# Mutating an antibody Fv against FlbT

The target is the probable flagellum biosynthesis repressor FlbT from Rhodopseudomonas palustris.

Target sequence: MPLRVELKPFERIVIGQSVITNSDTRTTFLIDGDAPILREKDILTAETANTPVKRIYLCVQMMYLQNDIPAYQDLYLGFIKELIEAVPSFRETIEATSNHILSGNLYKALRELRPLIKREEELLSR

Starting Fv: VH: QVQLVQSGAEVKKPGASVKVSCKASGYDFNKAILHWVRQAPGQGLEWMGYIAAKTRFIKYNEKFKGKATMTSDTSASTAYMELSSLRSDDTAVYYCARSDNLITGTMHYWGQGTTVTVSS VL: DIVMTQSPSTLSASVGDRVTITCKASQSISKDLAWYQQKPGKAPKLLISDASSLQSGVPSRFSGSGSGTEFTLTISSLQPDDFATYFCQQHSFGTVTFGQGTKLEIK

Folding the sequences together gives this model.
């Protein structure tokens, strides 16, 4: 089933190994295939991944975009150990995220982490 | 019902290799983490490592790096563990065991074990 | 590596006795500990996960407790079926270590 994508003016999207920047008008198109897809709002960089949960997200993002779980799995395991030791209440969500990674459902793993980023932000704003 | 059925006993000479199989049924193999655990005669349990069945992520106990090779075949619902350069102290029962969670590593299901005997 | 030290190595007891087996971790493992029972010639069987969570079908006379570095398995009233070897197992984040085992023998 093709994925329908709508981009705002100048919105960026990653498709496969390419970054696409929309022009000055709204564009709609269909994507049919297996390439990883992430919108600009869902992408973290080394600079913006400045909290423990965001670093975990970036790690899974790299697994997804590069289709390479083994390259990032040891880093992921180290990050989740540190997070769960510091914030035990996050364990259940990290277990769910890890189960998605085991199944190869990396986009679902990223979606699982987004609410956890918000919970982390609430803890850090104290 | 989850079952793990292992290949039969092996008798080998030092320097040989052995490949043990672990066939899973009754559960989604693609969600499994398969551990390998050895038990020398009269000894305790020694963890060798695991393989995530679908993604083929592998974690070895450092003691067994270069000695053990773990693989999986999702179309056959089977995990394999190969030992190379066998020595007499590799004589043991080798178990496969399944966990479903990277974090909790608890092994809910065990194969019946495969006896590997290495003698000159 | 996390070392798991189990005591005693061998325990002799009679039917009806209360027994306790201790497992000590070389560093904190929170509650990431499981207990297994193994009978001669058989694969291990999971009894308890997460230090204290009893597995389905395991008799209520088995209980686990502890967190951090020290854990116990207790059998409140031994039955003939309980004579076996018991192992603890830590599973902290991608590694596994077993205790050396406790052989529970009939007196």
């Amino acid at each position: 089933m093709p994925l329908r994508v709508e981009l705002k003016p100048f919105e960026r999207i990653v498709i496969g190994q390419s970054v696409i920047t929309n022009s000055d008008t709204r564009t709609t198109f269909l994507i049919d295939g297996d390439a990883p897809i992430l919108r600009e709002k869902d992408i973290l960089t080394a600079e913006t991944a400045n909290t423990p949960v965001k670093r975990i997200y970036l790690c899974v993002q790299m697994m997804y975009l590069q289709n390479d779980i083994p390259a990032y799995q040891d880093l992921y395991l180290g990050f989740i150990k540190e997070l769960i030791e510091a914030v035990p209440s996050f364990r259940e969500t990290i277990e769910a995220t890890s189960n998605h990674i085991l199944s190869g459902n990396l986009y679902k793993a990223l979606r699982e982490l987004r609410p956890l980023i918000k919970r982390e932000e609430e803890l850090l704003s104290r | 019902q989850v079952q793990l059925v292992q290949s039969g006993a092996e008798v080998k000479k030092p320097g040989a290799s052995v490949k043990v199989s672990c066939k899973a049924s009754g559960y989604d193999f693609n969600k499994a983490i398969l551990h390998w655990v050895r038990q020398a005669p009269g000894q305790g349990l020694e963890w060798m490592g695991y393989i995530a069945a679908k993604t083929r992520f592998i974690k070895y106990n450092e003691k067994f790096k270069g000695k053990a090779t773990m693989t999986s075949d999702t179309s056959a619902s089977t995990a394999y563990m190969e030992l190379s350069s066998l020595r007499s102290d590799d004589t043991a029962v080798y178990y496969c065991a399944r966990s479903d969670n990277l974090i909790t590593g608890t092994m809910h299901y065990w194969g019946q074990g495969t006896t590997v005997t290495v003698s000159s | 590596d996390i070392v798991m030290t189990q005591s005693p190595s061998t325990l002799s007891a009679s039917v009806g006795d209360r027994v306790t087996i201790t497992c000590k971790a070389s560093q904190s493992i929170s509650k990431d500990l499981a207990w297994y029972q193994q009978k001669p010639g058989k694969a291990p069987k999971l009894l308890i996960s997460d230090a204290s969570s009893l597995q389905s079908g395991v008799p209520s006379r088995f209980s686990g407790s502890g967190s951090g570095t020290e854990f116990t398995l207790t059998i409140s009233s031994l039955q003939p079926d309980d004579f076996a070897t018991y192992f603890c197992q830590q599973h902290s984040f991608g590694t596994v270590t077993f205790g050396q085992g406790t052989k529970l023998e009939i007196k």

The site is a mostly helical surface between target Asn67 and Gly104, where hydrophobic residues such as Ile69, Ile84 and Leu102 mix with polar and charged ones such as Gln73, Arg91 and Glu95. All structures and changes in binding here come from computation, not measurement. Antibody residues are labelled VH or VL, and numbering is sequential along each chain.

## 1. VH F57M

VH Phe57 sits in CDR-H2. Its contacts are unknown because the starting Fv cannot be placed reliably on FlbT. Against the target, the F57M form is predicted to perform better than the start, and becomes the best design so far.

The methionine rests against target Ile69 and Gln73. A flexible hydrophobic chain may fit here more easily than a rigid ring.

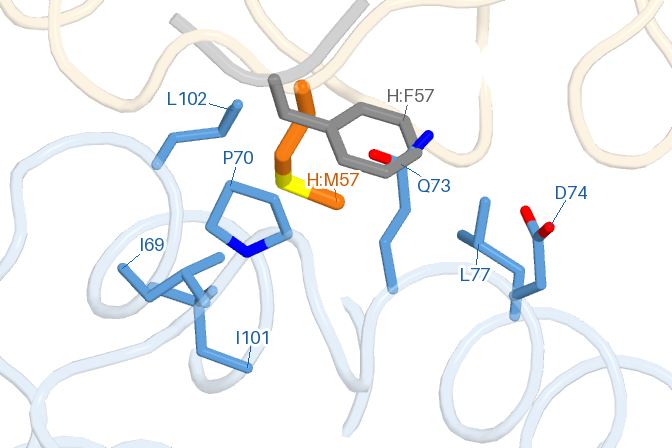
VH F57M, with the old side chain gray, the new one orange, and target residues including Ile69, Gln73 and Leu102 blue. Only one of the repeated predictions is pictured each time, with dashes for its possible hydrogen bonds; only those that persist from model to model count as bonds in the text.

## 2. VL F93K

VL Phe93, in CDR-L3, lies against target Lys81 and Ile84. If F93K is tested, it should come out behind the best design so far, so phenylalanine stays.

The lysine finds no lasting partner, and VH Ile103 loses target Ile80 and Ile94. New polar bonds to target Lys81 and Glu85 apparently cannot replace that hydrophobic packing.

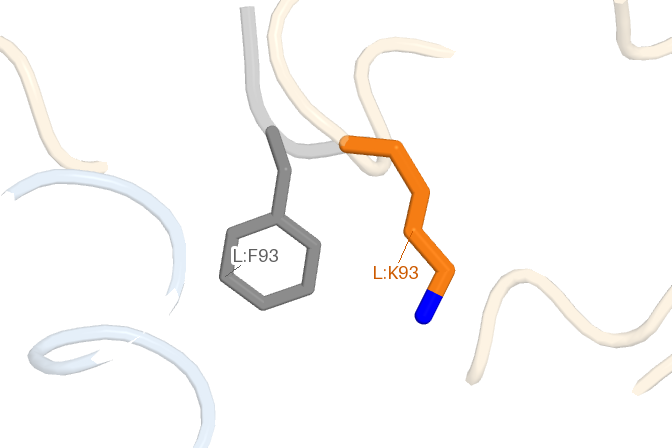
VL F93K, with the old binder overlaid on the new pose.

## 3. VH I33L and VL D32Y

VH Ile33 (CDR-H1) contacts target Leu102, while VL Asp32 (CDR-L1) forms a salt bridge with target Arg91. Introducing I33L and D32Y is expected to raise binding, and both carry forward.

The leucine keeps the same partner, and the tyrosine only grazes target Ile84 and Arg91. The salt bridge is gone, CDR-H2 loses hydrogen bonds, and VL Lys31 now sits near the similarly charged target Arg91. These contacts do not explain the gain.

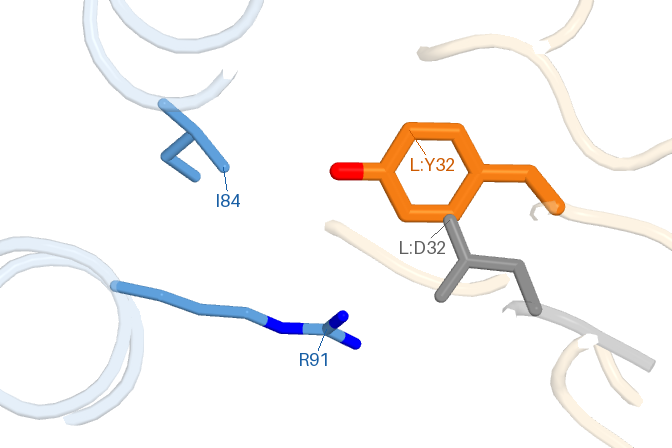
VL D32Y beside target Ile84 and Arg91.

## 4. VH T55S and VH N101S

VH Thr55 (CDR-H2) sits against target Ile69 and Leu102, and VH Asn101 (CDR-H3) brushes target Asn99 and Leu102. Honestly, the modelled T55S/N101S mutant looks like an improvement, and both mutations are kept.

VH Ser55 holds the same contacts without the methyl group, VH Ser101 hydrogen-bonds to target Glu95, and VH Lys54 settles against target Ser103. Smaller side chains may let the loops seat better, though neither mutation can be credited alone.

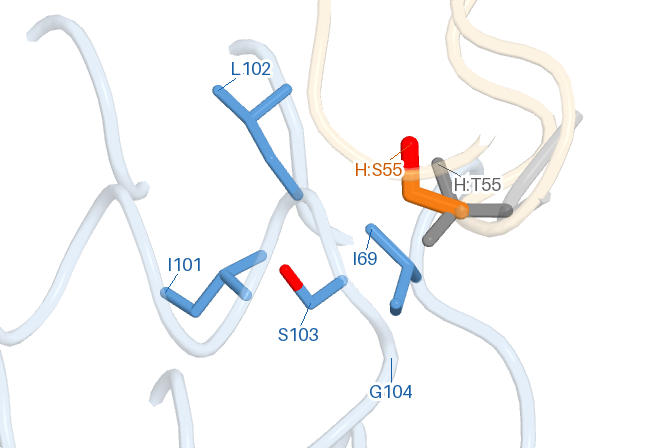
VH T55S among target Ile69, Leu102 and Ser103.

## 5. VH L34Y

VH Leu34, in CDR-H1, has no persistent contact with FlbT. As far as predicted binding goes, L34Y is neutral, so leucine stays.

The tyrosine does not engage the target either, probably because this position faces into the antibody. VH Ser101 loses its bond to target Glu95, and VH Ile103 trades target Ile84 for Ser98, with no evident net cost.

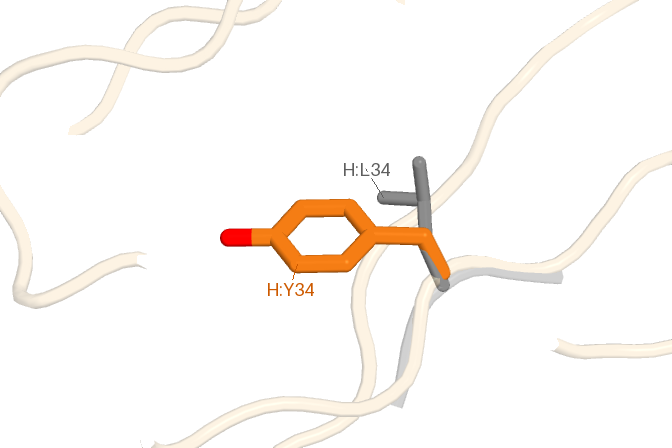
VH L34Y, with no target residue close enough to show.

## 6. VH M57L and VL Y32D

VH Met57 now touches target Ile69, Gln73 and Leu102, while VL Tyr32 skims target Ile84 and Arg91. The M57L/Y32D form is predicted to perform worse than the best design so far and is dropped.

The aspartate restores the salt bridge to target Arg91, but the leucine misses target Leu102, and CDR-H3 loses its Glu95 hydrogen bond and Ile84 packing on the target. An exposed salt bridge may add little, since both charges must give up water to form it.

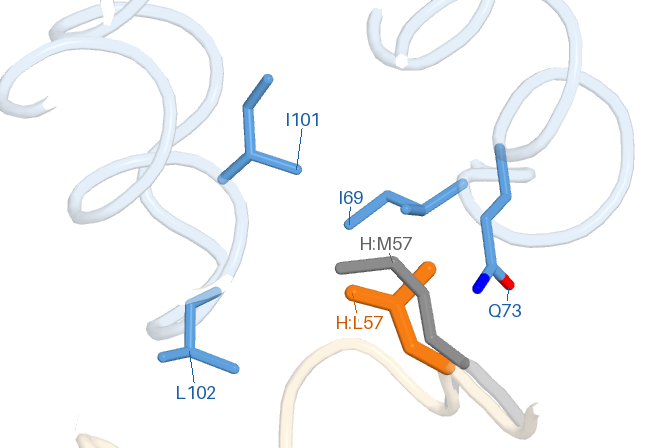
VH M57L near target Ile69, Gln73 and Leu102.

## 7. VH T104S and VL S92G

VH Thr104 (CDR-H3) just reaches target Arg91, and VL Ser92 (CDR-L3) has a glancing contact with target Lys81. If tested, T104S/S92G should come out slightly ahead, making it the best design so far.

The new serine still brushes target Arg91, and the glycine has no stable contact. VH Tyr50 loses a hydrogen bond to target Gln73, and VH Met57 slips off target Leu102. Nothing here accounts for the small gain.

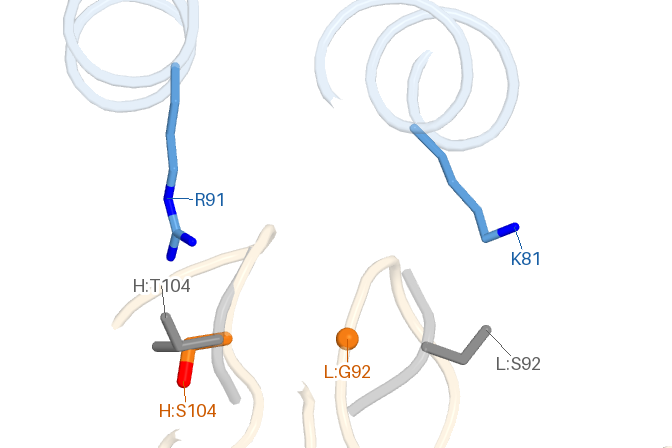
VH T104S and VL S92G with target Lys81 and Arg91.

## 8. VH A52G and VL S53T

VH Ala52 (CDR-H2) lightly touches target Leu102, while VL Ser53 (CDR-L2) has no regular partner. In the calculations, A52G/S53T appears to be neutral and is not kept.

Neither new residue engages FlbT. VH Lys31 picks up target Leu102, and VH Leu102 picks up target Tyr76, perhaps offsetting a lost salt bridge between VH Lys59 and target Asp74.

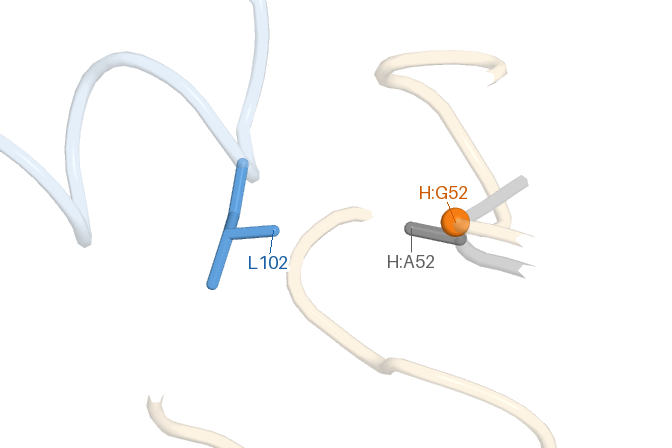
VH A52G next to target Leu102.

## 9. VH L34Y and VL S52T

Neither VH Leu34 nor VL Ser52 (CDR-L2) contacts the target consistently. Introducing L34Y and S52T is expected to leave binding intact, and the design stays as it was.

Both replacements also stay clear of FlbT. VH Tyr50 regains target Gln73 and VL Tyr32 leans on target Arg91, while VH Lys59 loses target Asp74, apparently an even trade.

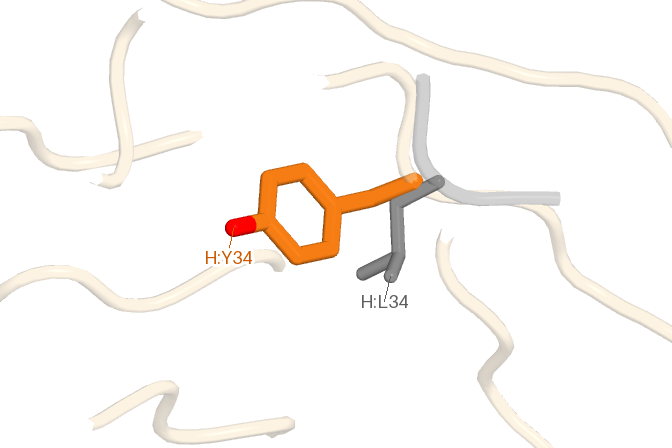
VH L34Y, with no target residue in drawing range.

## 10. VH L34Y and VL K31D

VH Leu34 is off the interface, but VL Lys31 (CDR-L1) holds a positive charge near target Arg91. Honestly, the L34Y/K31D mutant looks like a wash in the predictions, and neither mutation is adopted.

The like-charge pairing disappears, yet neither new residue finds a partner, and the surrounding contacts shift as in mutant 9. The repulsion was probably weak, as is common for solvent-exposed charges.

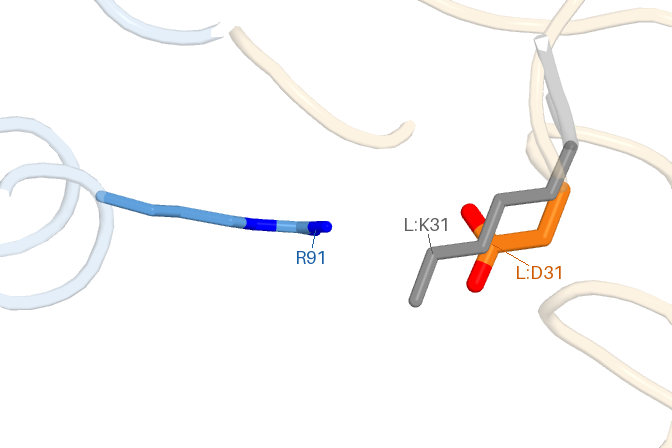
VL K31D and target Arg91.

## 11. VH K54Q and VH S101Q

VH Lys54 (CDR-H2) rests on target Ser103, and VH Ser101 hydrogen-bonds to target Glu95. The K54Q/S101Q form is computed to perform worse than the best design so far and is set aside.

VH Gln54 keeps its contact, but VH Gln101 only grazes target Asn99 and Leu102. VH Ile58 loses its backbone bond to target Gln73, and VH Ile103 lets go of target Ile84 and Ile94. Disturbed CDR-H3 packing is a plausible cause, though either mutation could be responsible.

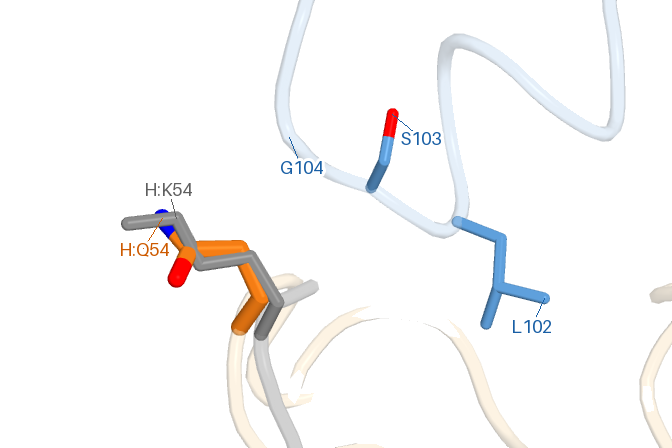
VH K54Q beside target Leu102, Ser103 and Gly104.

## 12. VH I103Y

VH Ile103, in CDR-H3, nestles among target Ile84, Arg91, Ile94 and Glu95. If I103Y is tested, it should come out far behind the best design so far, so isoleucine stays.

The tyrosine hydrogen-bonds to target Arg91 but loses Ile94. VH Ser101 switches from target Glu95 to Asn99, and VL Phe93 loses target Ile80. The long, polar-tipped ring probably fits this hollow poorly and displaces its neighbours.

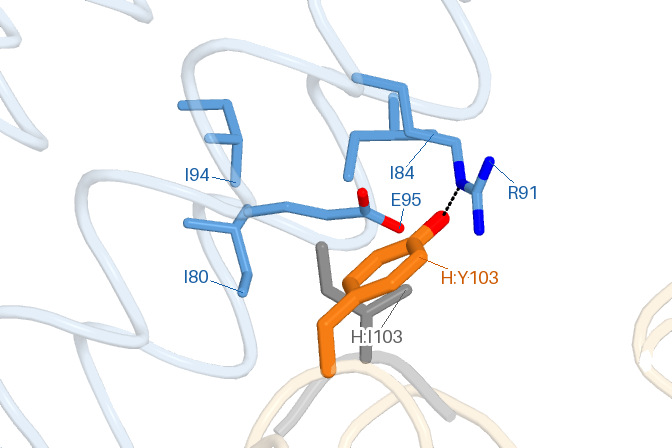
VH I103Y among target Ile80, Ile84, Arg91, Ile94 and Glu95.

## 13. VH D100Y and VL Y32E

VH Asp100 (CDR-H3) skims target Asn99 and Leu102, as VL Tyr32 does target Ile84 and Arg91. As modelled, D100Y/Y32E appears to compromise binding and is discarded.

VH Tyr100 makes the same faint contacts, and VL Glu32 forms a salt bridge with target Arg91. As in mutant 6, CDR-H3 loses its bond to target Glu95 and its packing against Ile84. The repetition suggests that an acid at VL 32 unsettles that loop, although it is never changed alone.

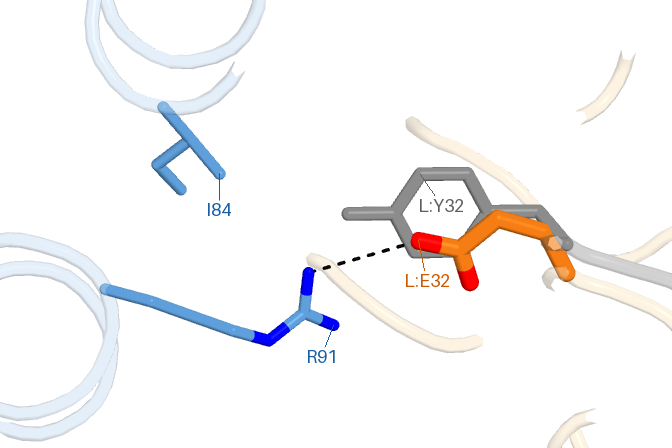
VL Y32E near target Ile84 and Arg91.

## 14. VH N30F and VH K31S

VH Asn30 and Lys31, in CDR-H1, both brush target Leu102 and Ser103. As far as predicted binding goes, N30F/K31S is detrimental, so neither is kept.

The replacements touch those residues just as lightly. Despite some gains elsewhere, VH Ile58 and Lys59 lose their bonds to target Gln73 and Asp74. The phenylalanine may remain largely exposed, earning little from its hydrophobicity.

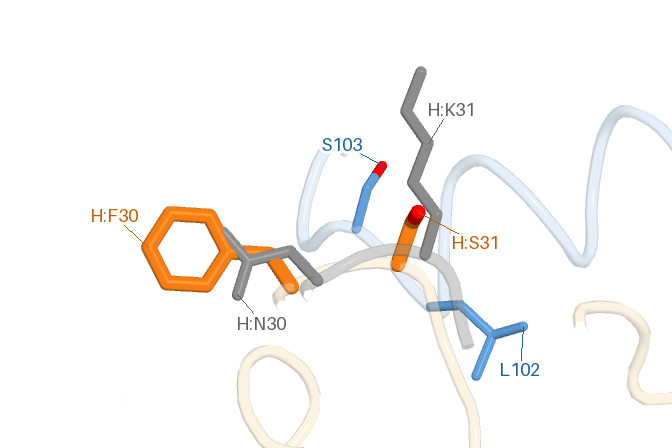
VH N30F and VH K31S beside target Leu102 and Ser103.

## 15. VH M57L and VH S101R

VH Met57 lies against target Ile69 and Gln73, and VH Ser101 bonds to target Glu95. The M57L/S101R form is predicted to perform on a par with the best design so far and is not carried forward.

The leucine keeps those contacts and adds target Leu102, while the arginine rests on target Asn99 rather than pairing with Glu95. Gains and losses elsewhere seem to cancel. Leucine therefore looks tolerable, hinting that VL Y32D was the greater problem in mutant 6.

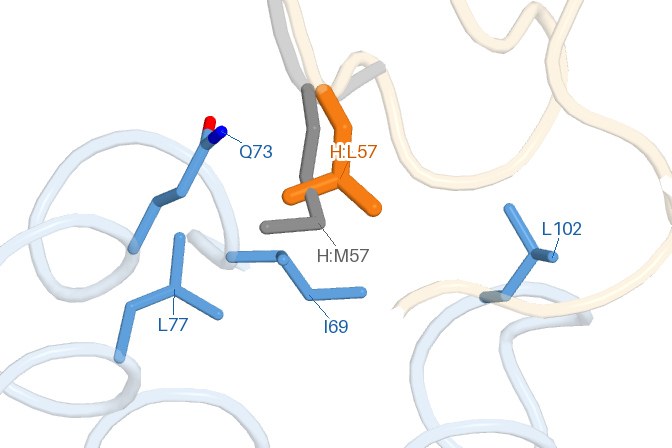
VH M57L with target Ile69, Gln73, Leu77 and Leu102.

## What FlbT wants from a binder

The overall best is mutant 7, carrying VH I33L, T55S, F57M, N101S and T104S, plus VL D32Y and S92G. It has a confidently modelled interface and is predicted to bind far better than the start.

Final Fv: VH: QVQLVQSGAEVKKPGASVKVSCKASGYDFNKALLHWVRQAPGQGLEWMGYIAAKSRMIKYNEKFKGKATMTSDTSASTAYMELSSLRSDDTAVYYCARSDSLISGTMHYWGQGTTVTVSS VL: DIVMTQSPSTLSASVGDRVTITCKASQSISKYLAWYQQKPGKAPKLLISDASSLQSGVPSRFSGSGSGTEFTLTISSLQPDDFATYFCQQHGFGTVTFGQGTKLEIK

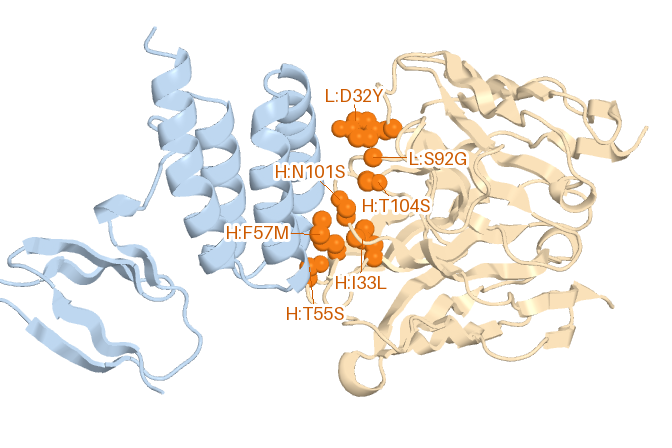
The final complex, with the target pale blue, the binder pale orange and the mutated side chains as orange spheres.

The predictions favor well-fitted hydrophobic side chains. The clearest cases are isoleucine over tyrosine at VH 103, against target Ile84 and Ile94, and phenylalanine over lysine at VL 93, against target Ile80, Lys81 and Ile84. Beside target Ile69, VH 57 prefers methionine, or perhaps leucine, to phenylalanine. VH Leu33 and VH Leu102 add packing around target Leu102.

Around these, the predictions favor serines at VH 55 and 101 and tyrosine over an acid at VL 32, though that evidence comes from paired mutations. VH Arg56, the VH Ile58 backbone and VH Lys59 make polar links to the target's Asn67 backbone, Gln73 and Asp74 respectively, but the Asp74 salt bridge looks dispensable. The main thing to avoid is giving up hydrophobic fit for an extra hydrogen bond or salt bridge.